The target is small ribosomal subunit protein uS7 from Thermotoga neapolitana.

Target sequence: MRRRRAERRQIPPDPVYGDVLVAKLINKVMWDGKKTIAQKIVYGAFDIIKEKMKKDPLEVFRQAVENVKPVLEVRPRRVGGATYQVPIEVQEPRRTSLAIRWIVEAARAKKGRPMKEKLAEEIMAAYNNTGTAIKKKEDTHRMAEANRAFAHYRW

Starting nanobody, numbered sequentially along its chain: QVQLVESGGGLVQAGDSLRVSCAGSGFTFRLYAMGWFRQAPGKEREFVASISIIGRIYYADSVRGRFTISRDNAESMMYLQMNSLKPEDTAVYYCAAERFLLFGRVKEELVDYWGQGTQVTVSS

Every structure here is a computed model of the nanobody with its target, and every outcome is a prediction rather than a measurement.

What happens if we make two neighboring swaps in the binder's CDR3 loop, L102Y/F103P? L102 lies against the target's L72, H141 and E145, while F103 lies against H141, R142 and E145, and both make backbone hydrogen bonds to E145.

The pair is predicted to be very harmful, and the model can no longer place the nanobody reliably. Proline has no backbone NH and restricts a loop's shape, while tyrosine needs more room than leucine. Either could be at fault, and this design cannot separate them. We keep the starting sequence.

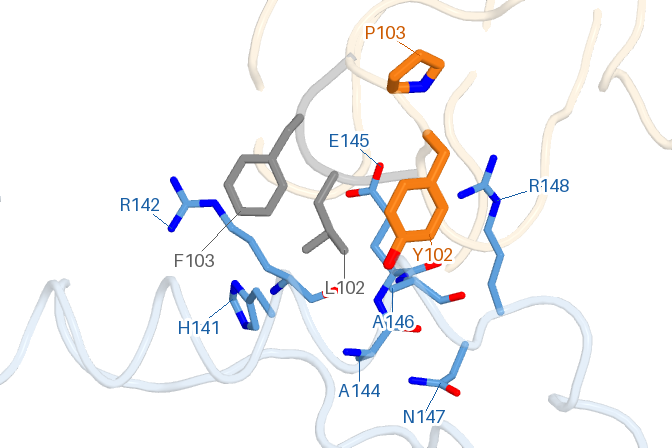
L102Y/F103P is laid onto the earlier design's pose, with old side chains in gray, new ones in orange and target residues, including H141, R142 and E145, in blue. Here and below, any dashes link polar atoms that lie close in one sampled model; the description keeps to bonds found in a majority of the models.

Does it matter which positive residue sits at binder position 99? The swap is R99K, in CDR3, where the arginine only grazes the target's R148, A151 and H152.

This one is predicted to be harmless, though it brings no gain. The lysine ends up near the target's R154, another positive charge, so it probably suits this basic patch no better than arginine does. R99 stays.

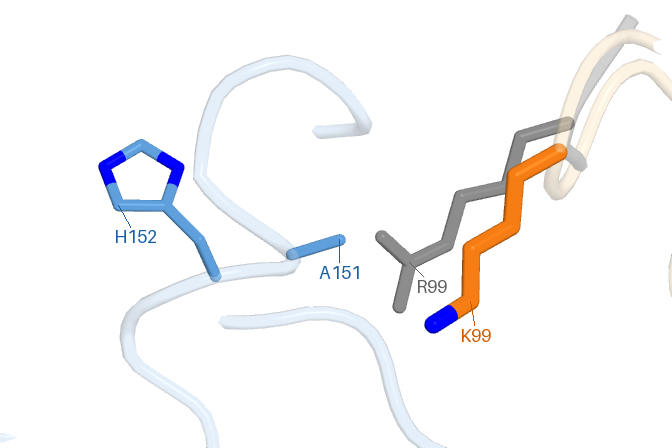
R99K is shown with target residues A151 and H152.

What would a larger side chain do in CDR1, as in L31F? The binder's L31 rests against E89, on a strand of the target.

The predicted effect is negative, and the swap is dropped. Phenylalanine still touches E89, but the binder's neighboring R30 loses its salt bridge to that glutamate. The ring may shift the loop enough to separate the charges, which is a reason to check the neighbors of any swap.

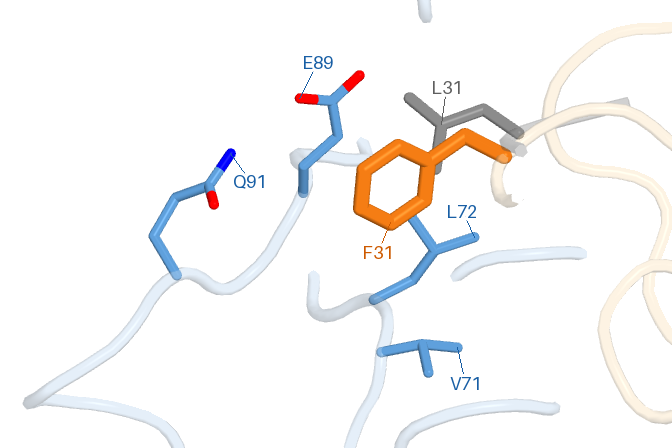
L31F is shown with target residues V71, L72, E89 and Q91.

And if the same leucine, with its contact to the target's E89, becomes small and polar through L31S?

Serine is predicted to be very harmful, leaving no trustworthy binding arrangement to inspect. A plausible reading is that the position needs nonpolar bulk of about leucine's size, with serine offering too little and phenylalanine too much. We keep L31.

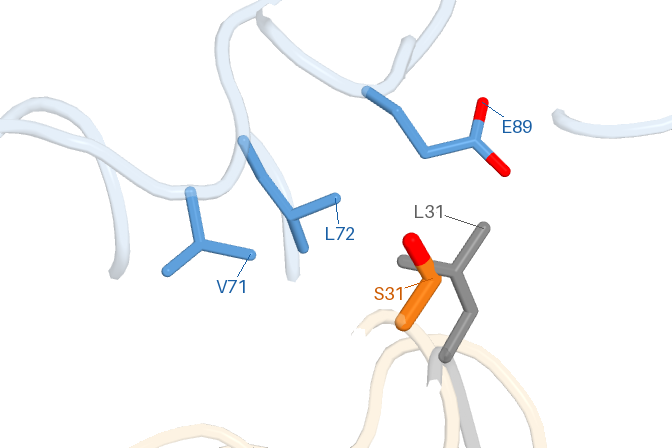
L31S appears beside the target's V71, L72 and E89.

How does L102Y fare on its own, with the binder's F103 left in place? Recall that this leucine touches the target's L72, H141 and E145 and bonds to E145 through its backbone.

The predicted effect is strongly negative, and the model finds no convincing placement. Tyrosine is therefore enough to do the damage without proline, although that does not clear proline. Leucine spans a target strand and helix here, and the space between them probably cannot take a long, rigid ring. The swap is discarded.

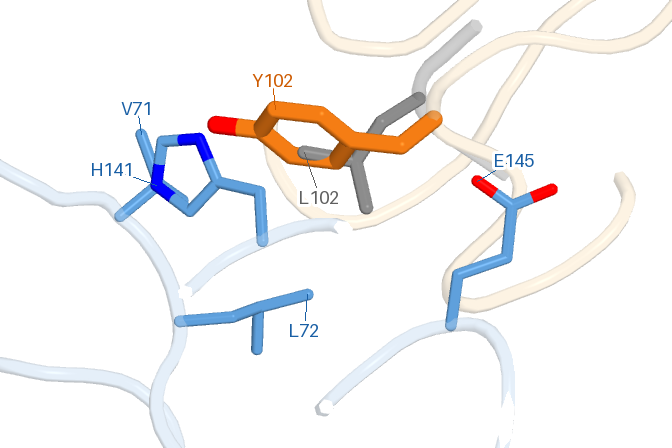
L102Y is drawn with target residues V71, L72, H141 and E145.

What do you expect from I54N, in CDR2? The binder's isoleucine makes only glancing contact with the target's V71 and H141.

It is predicted to be very harmful, and the nanobody's position becomes uncertain. Such light contacts do not explain so large a loss. Isoleucine may support the binder's own loops or cover nonpolar surface in a way asparagine cannot, but that is conjecture. The starting sequence remains the best design so far.

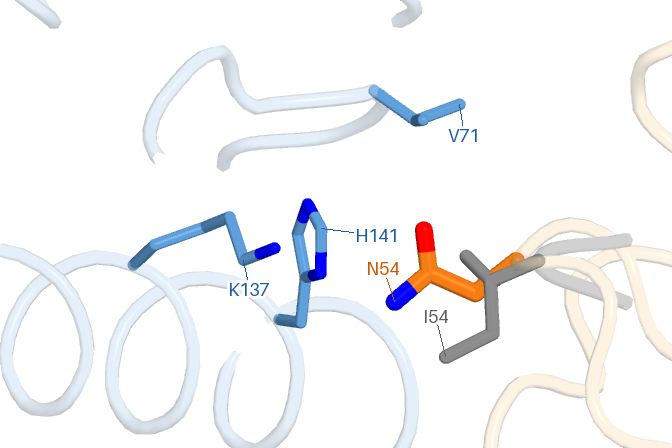
I54N is shown with the target's V71, K137 and H141.

Suppose we take the charge off binder position 99 with R99L: what follows? The arginine, as before, just brushes the target's R148, A151 and H152.

The swap is predicted to be helpful. Leucine itself makes only faint contact with R148, A151 and R154, but the binder's F100 now also rests against R154. Since lysine makes no real difference, a likely explanation is that removing a positive charge lets the loop settle beside the target's arginines. R99L is carried forward in the best design so far.

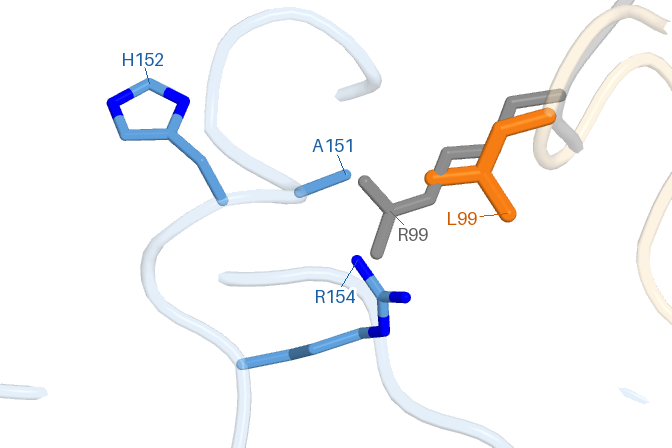
R99L is drawn with target residues A151, H152 and R154.

What about putting a charge into CDR3 with L102R? In the best design so far, L102 sits against the target's L72, H141 and the acidic E145.

The predicted effect is strongly negative, with no dependable model of the complex. Arginine could in principle pair with glutamate, but a nearby opposite charge does not guarantee a salt bridge. Taken with the tyrosine result, this suggests a site that favors a compact, nonpolar side chain. L102 stays.

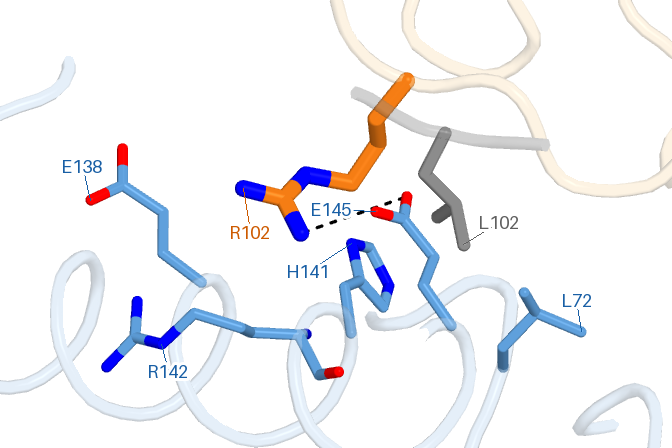
L102R appears with the target's L72, E138, H141, R142 and E145.

How does the interface respond when a ring becomes a flexible chain, as in F100M? The binder's F100 touches the target's L72, P87, R148, A151 and R154.

Here the predicted effect is positive. Methionine keeps L72, P87 and A151 and gives up the two arginines, while the binder's L99 now sits firmly against A151. The flexible chain may fit the nonpolar part of this patch better and let its neighbor move closer, so touching more residues is not always an advantage. The best design so far now carries R99L/F100M.

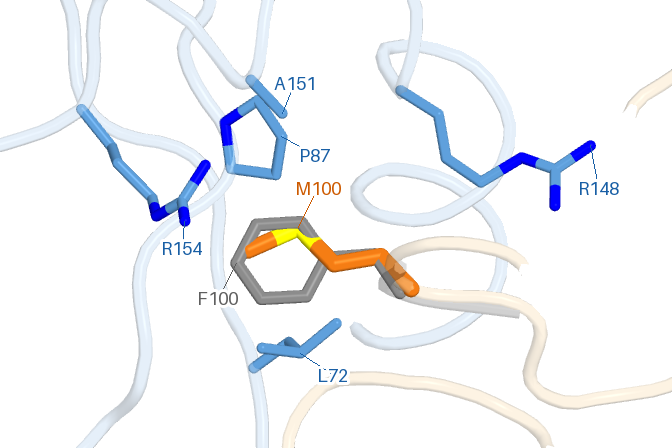
F100M is shown among target residues L72, P87, R148, A151 and R154.

Can methionine stand in for arginine in CDR1, through R30M? The binder's R30 both lies against the target's E89 and forms a salt bridge with it.

The swap is predicted to be harmful and is left behind. Methionine preserves the contact with E89 but cannot form the salt bridge, which suggests that the charge is what makes arginine useful here.

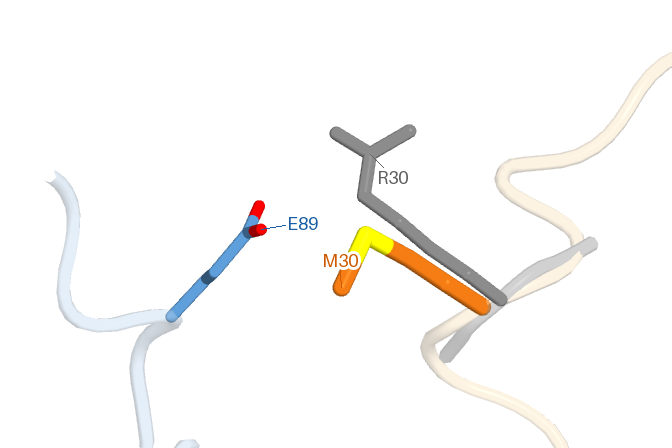
R30M is drawn beside the target's E89.

What if we shorten that side chain with R30A, again starting from an arginine that touches the target's E89 and pairs with its charge?

The predicted effect is negative here too. Alanine makes no lasting contact with the target. A long neutral residue and a short one both fall behind arginine, which strengthens the case for the salt bridge, and R30 is retained.

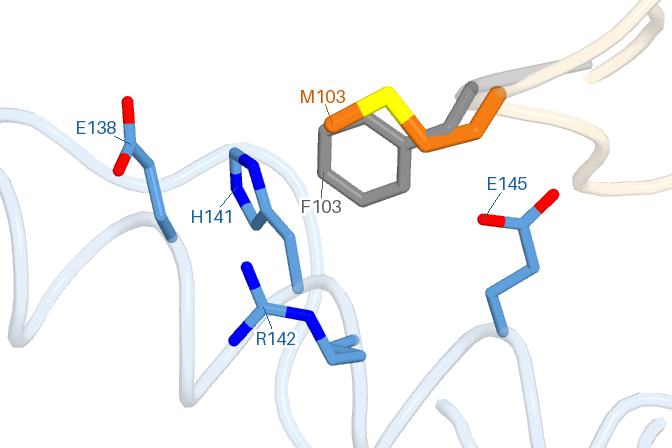
R30A is shown with target residue E89.

Where does F103M take us? The binder's F103 lays its ring along H141, R142 and E145 of a target helix and makes a backbone hydrogen bond to E145.

Methionine is predicted to be harmful at this position. The backbone bond survives, but the side chain's close contacts with all three residues are gone. A flat ring probably covers this helix face better than a thin chain, so the exchange that helps at position 100 does not transfer. We keep F103.

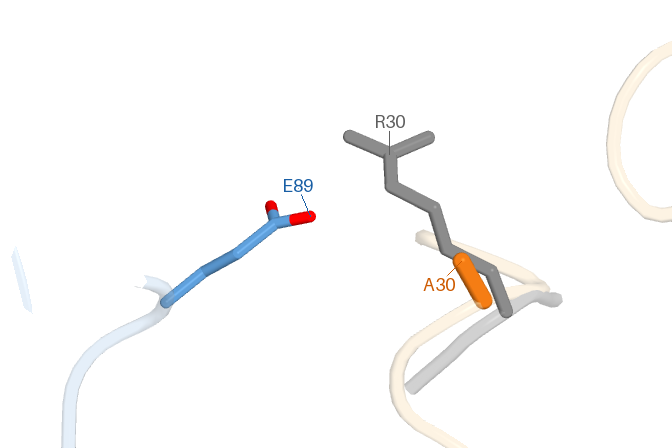
F103M appears with the target's E138, H141, R142 and E145.

What does M100R do to the best design so far? The binder's methionine is in contact with the target's L72, P87 and A151.

It is predicted to be very harmful, and the model loses any clear placement of the nanobody. Arginine would bring a charge into a nonpolar patch flanked by the target's R148 and R154, so both burial and repulsion probably count against it. Phenylalanine and methionine face neither problem, and M100 remains.

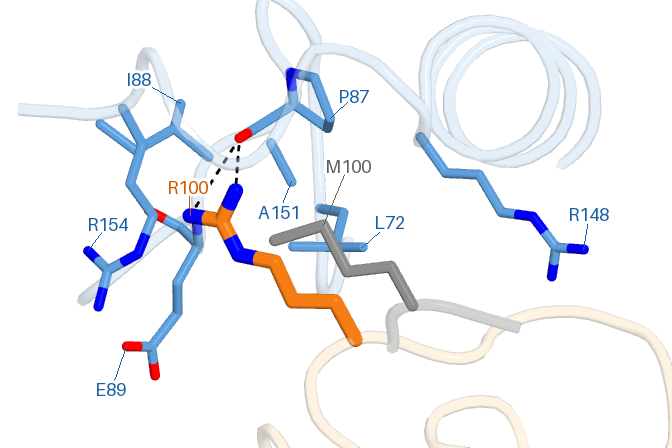
M100R is drawn with target residues including L72, P87, R148, A151 and R154.

What comes of changing two loops at once with L31V/F103W? The binder's L31 touches the target's E89, and F103 covers H141, R142 and E145, with its backbone bonded to E145.

Together their predicted effect is strongly negative, even though valine and tryptophan keep all of those contacts. The differences lie elsewhere: the binder's R30 comes near the target's like-charged R95, and the binder's L102 loses touch with the target's L72. The new shapes may nudge the whole nanobody out of position, but we cannot assign that to either swap. Neither is kept.

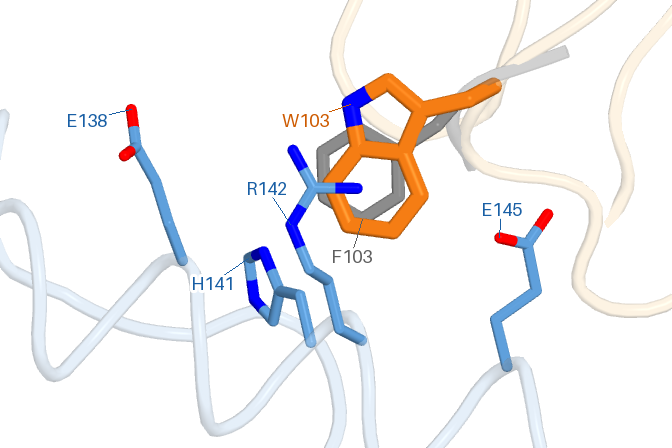
F103W is shown with target residues E138, H141, R142 and E145.

How about two smaller residues in CDR3, L101G/F103L? The binder's L101 leans on the target's R148, while F103 has its contacts with H141, R142 and E145 and its backbone bond to E145.

This design is predicted to be very harmful and is set aside. Glycine loses R148 and only skims E145. Leucine at 103 still meets R142 and E145, but loses H141 and the backbone bond. Reduced contact and a floppier loop could both contribute, and the share of each swap is unknown.

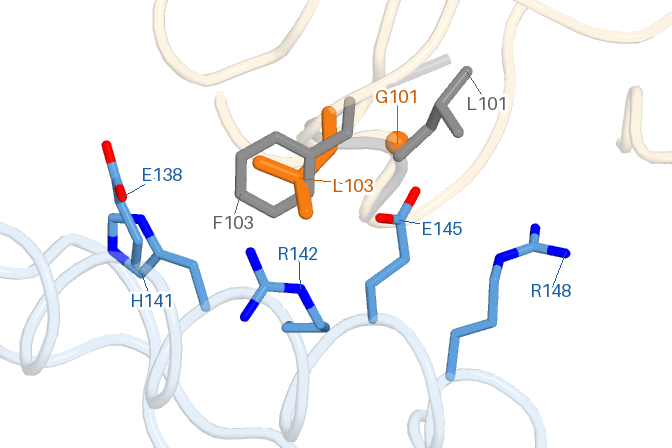
L101G/F103L appears with the target's E138, H141, R142, E145 and R148.

What would you predict for F103Y/G104L? The binder's F103 still lies along the target's H141, R142 and E145 with its backbone bond to E145, whereas G104 has no consistent contact with the target.

The pair is predicted to be helpful, and both swaps are kept. Tyrosine retains the contacts of phenylalanine and adds a hydrogen bond to H141. Leucine at 104 rests against E145 and makes its own backbone hydrogen bond to it. The loop appears to extend its hold on the helix without giving up the ring, though neither swap is tested alone and the credit belongs to the pair.

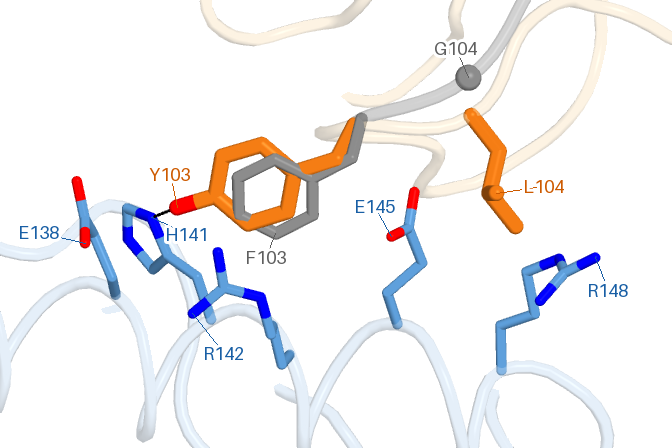
F103Y/G104L is drawn with target residues E138, H141, R142, E145 and R148.

The best design overall carries R99L/F100M/F103Y/G104L, all in CDR3, and the combined predicted effect relative to the start is strongly positive. The model places this nanobody on the target with confidence.

Final sequence: QVQLVESGGGLVQAGDSLRVSCAGSGFTFRLYAMGWFRQAPGKEREFVASISIIGRIYYADSVRGRFTISRDNAESMMYLQMNSLKPEDTAVYYCAAELMLLYLRVKEELVDYWGQGTQVTVSS

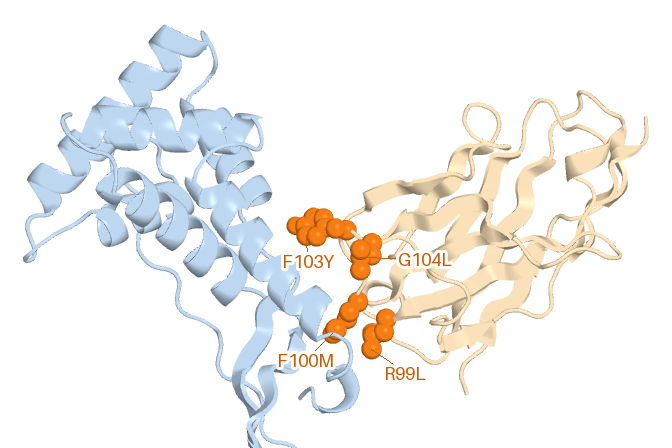
The whole final complex is shown with the target in pale blue, the binder in pale orange and the side chains of R99L/F100M/F103Y/G104L as orange spheres.

So what does this target want from a binder? The predictions favor a largely nonpolar CDR3 that reaches from the target's L72 and P87 to the helix bearing H141, R142 and E145. On the binder, that means an uncharged leucine at 99 beside the target's A151 and R154, methionine at 100 against L72 and P87, and leucine at 102 between L72 and the helix. Position 103 does best with a ring of phenylalanine or tyrosine size, and the favored pairing of Y103 with L104 lets the backbone from 102 to 104 hydrogen bond to the target's E145. The binder's L101 adds contact with the target's R148.

Outside CDR3, the predictions favor keeping the binder's R30 for its salt bridge to the target's E89, with leucine beside it at 31, and a nonpolar I54, which in the final model meets the target's V71. The binder's I53 touches the target's L72 but is never varied. The predictions argue against positive charge at binder positions 99, 100 and 102, tyrosine at 102, a neutral residue at 30, phenylalanine at 31, small polar residues at 31 or 54, and loss of the ring at 103.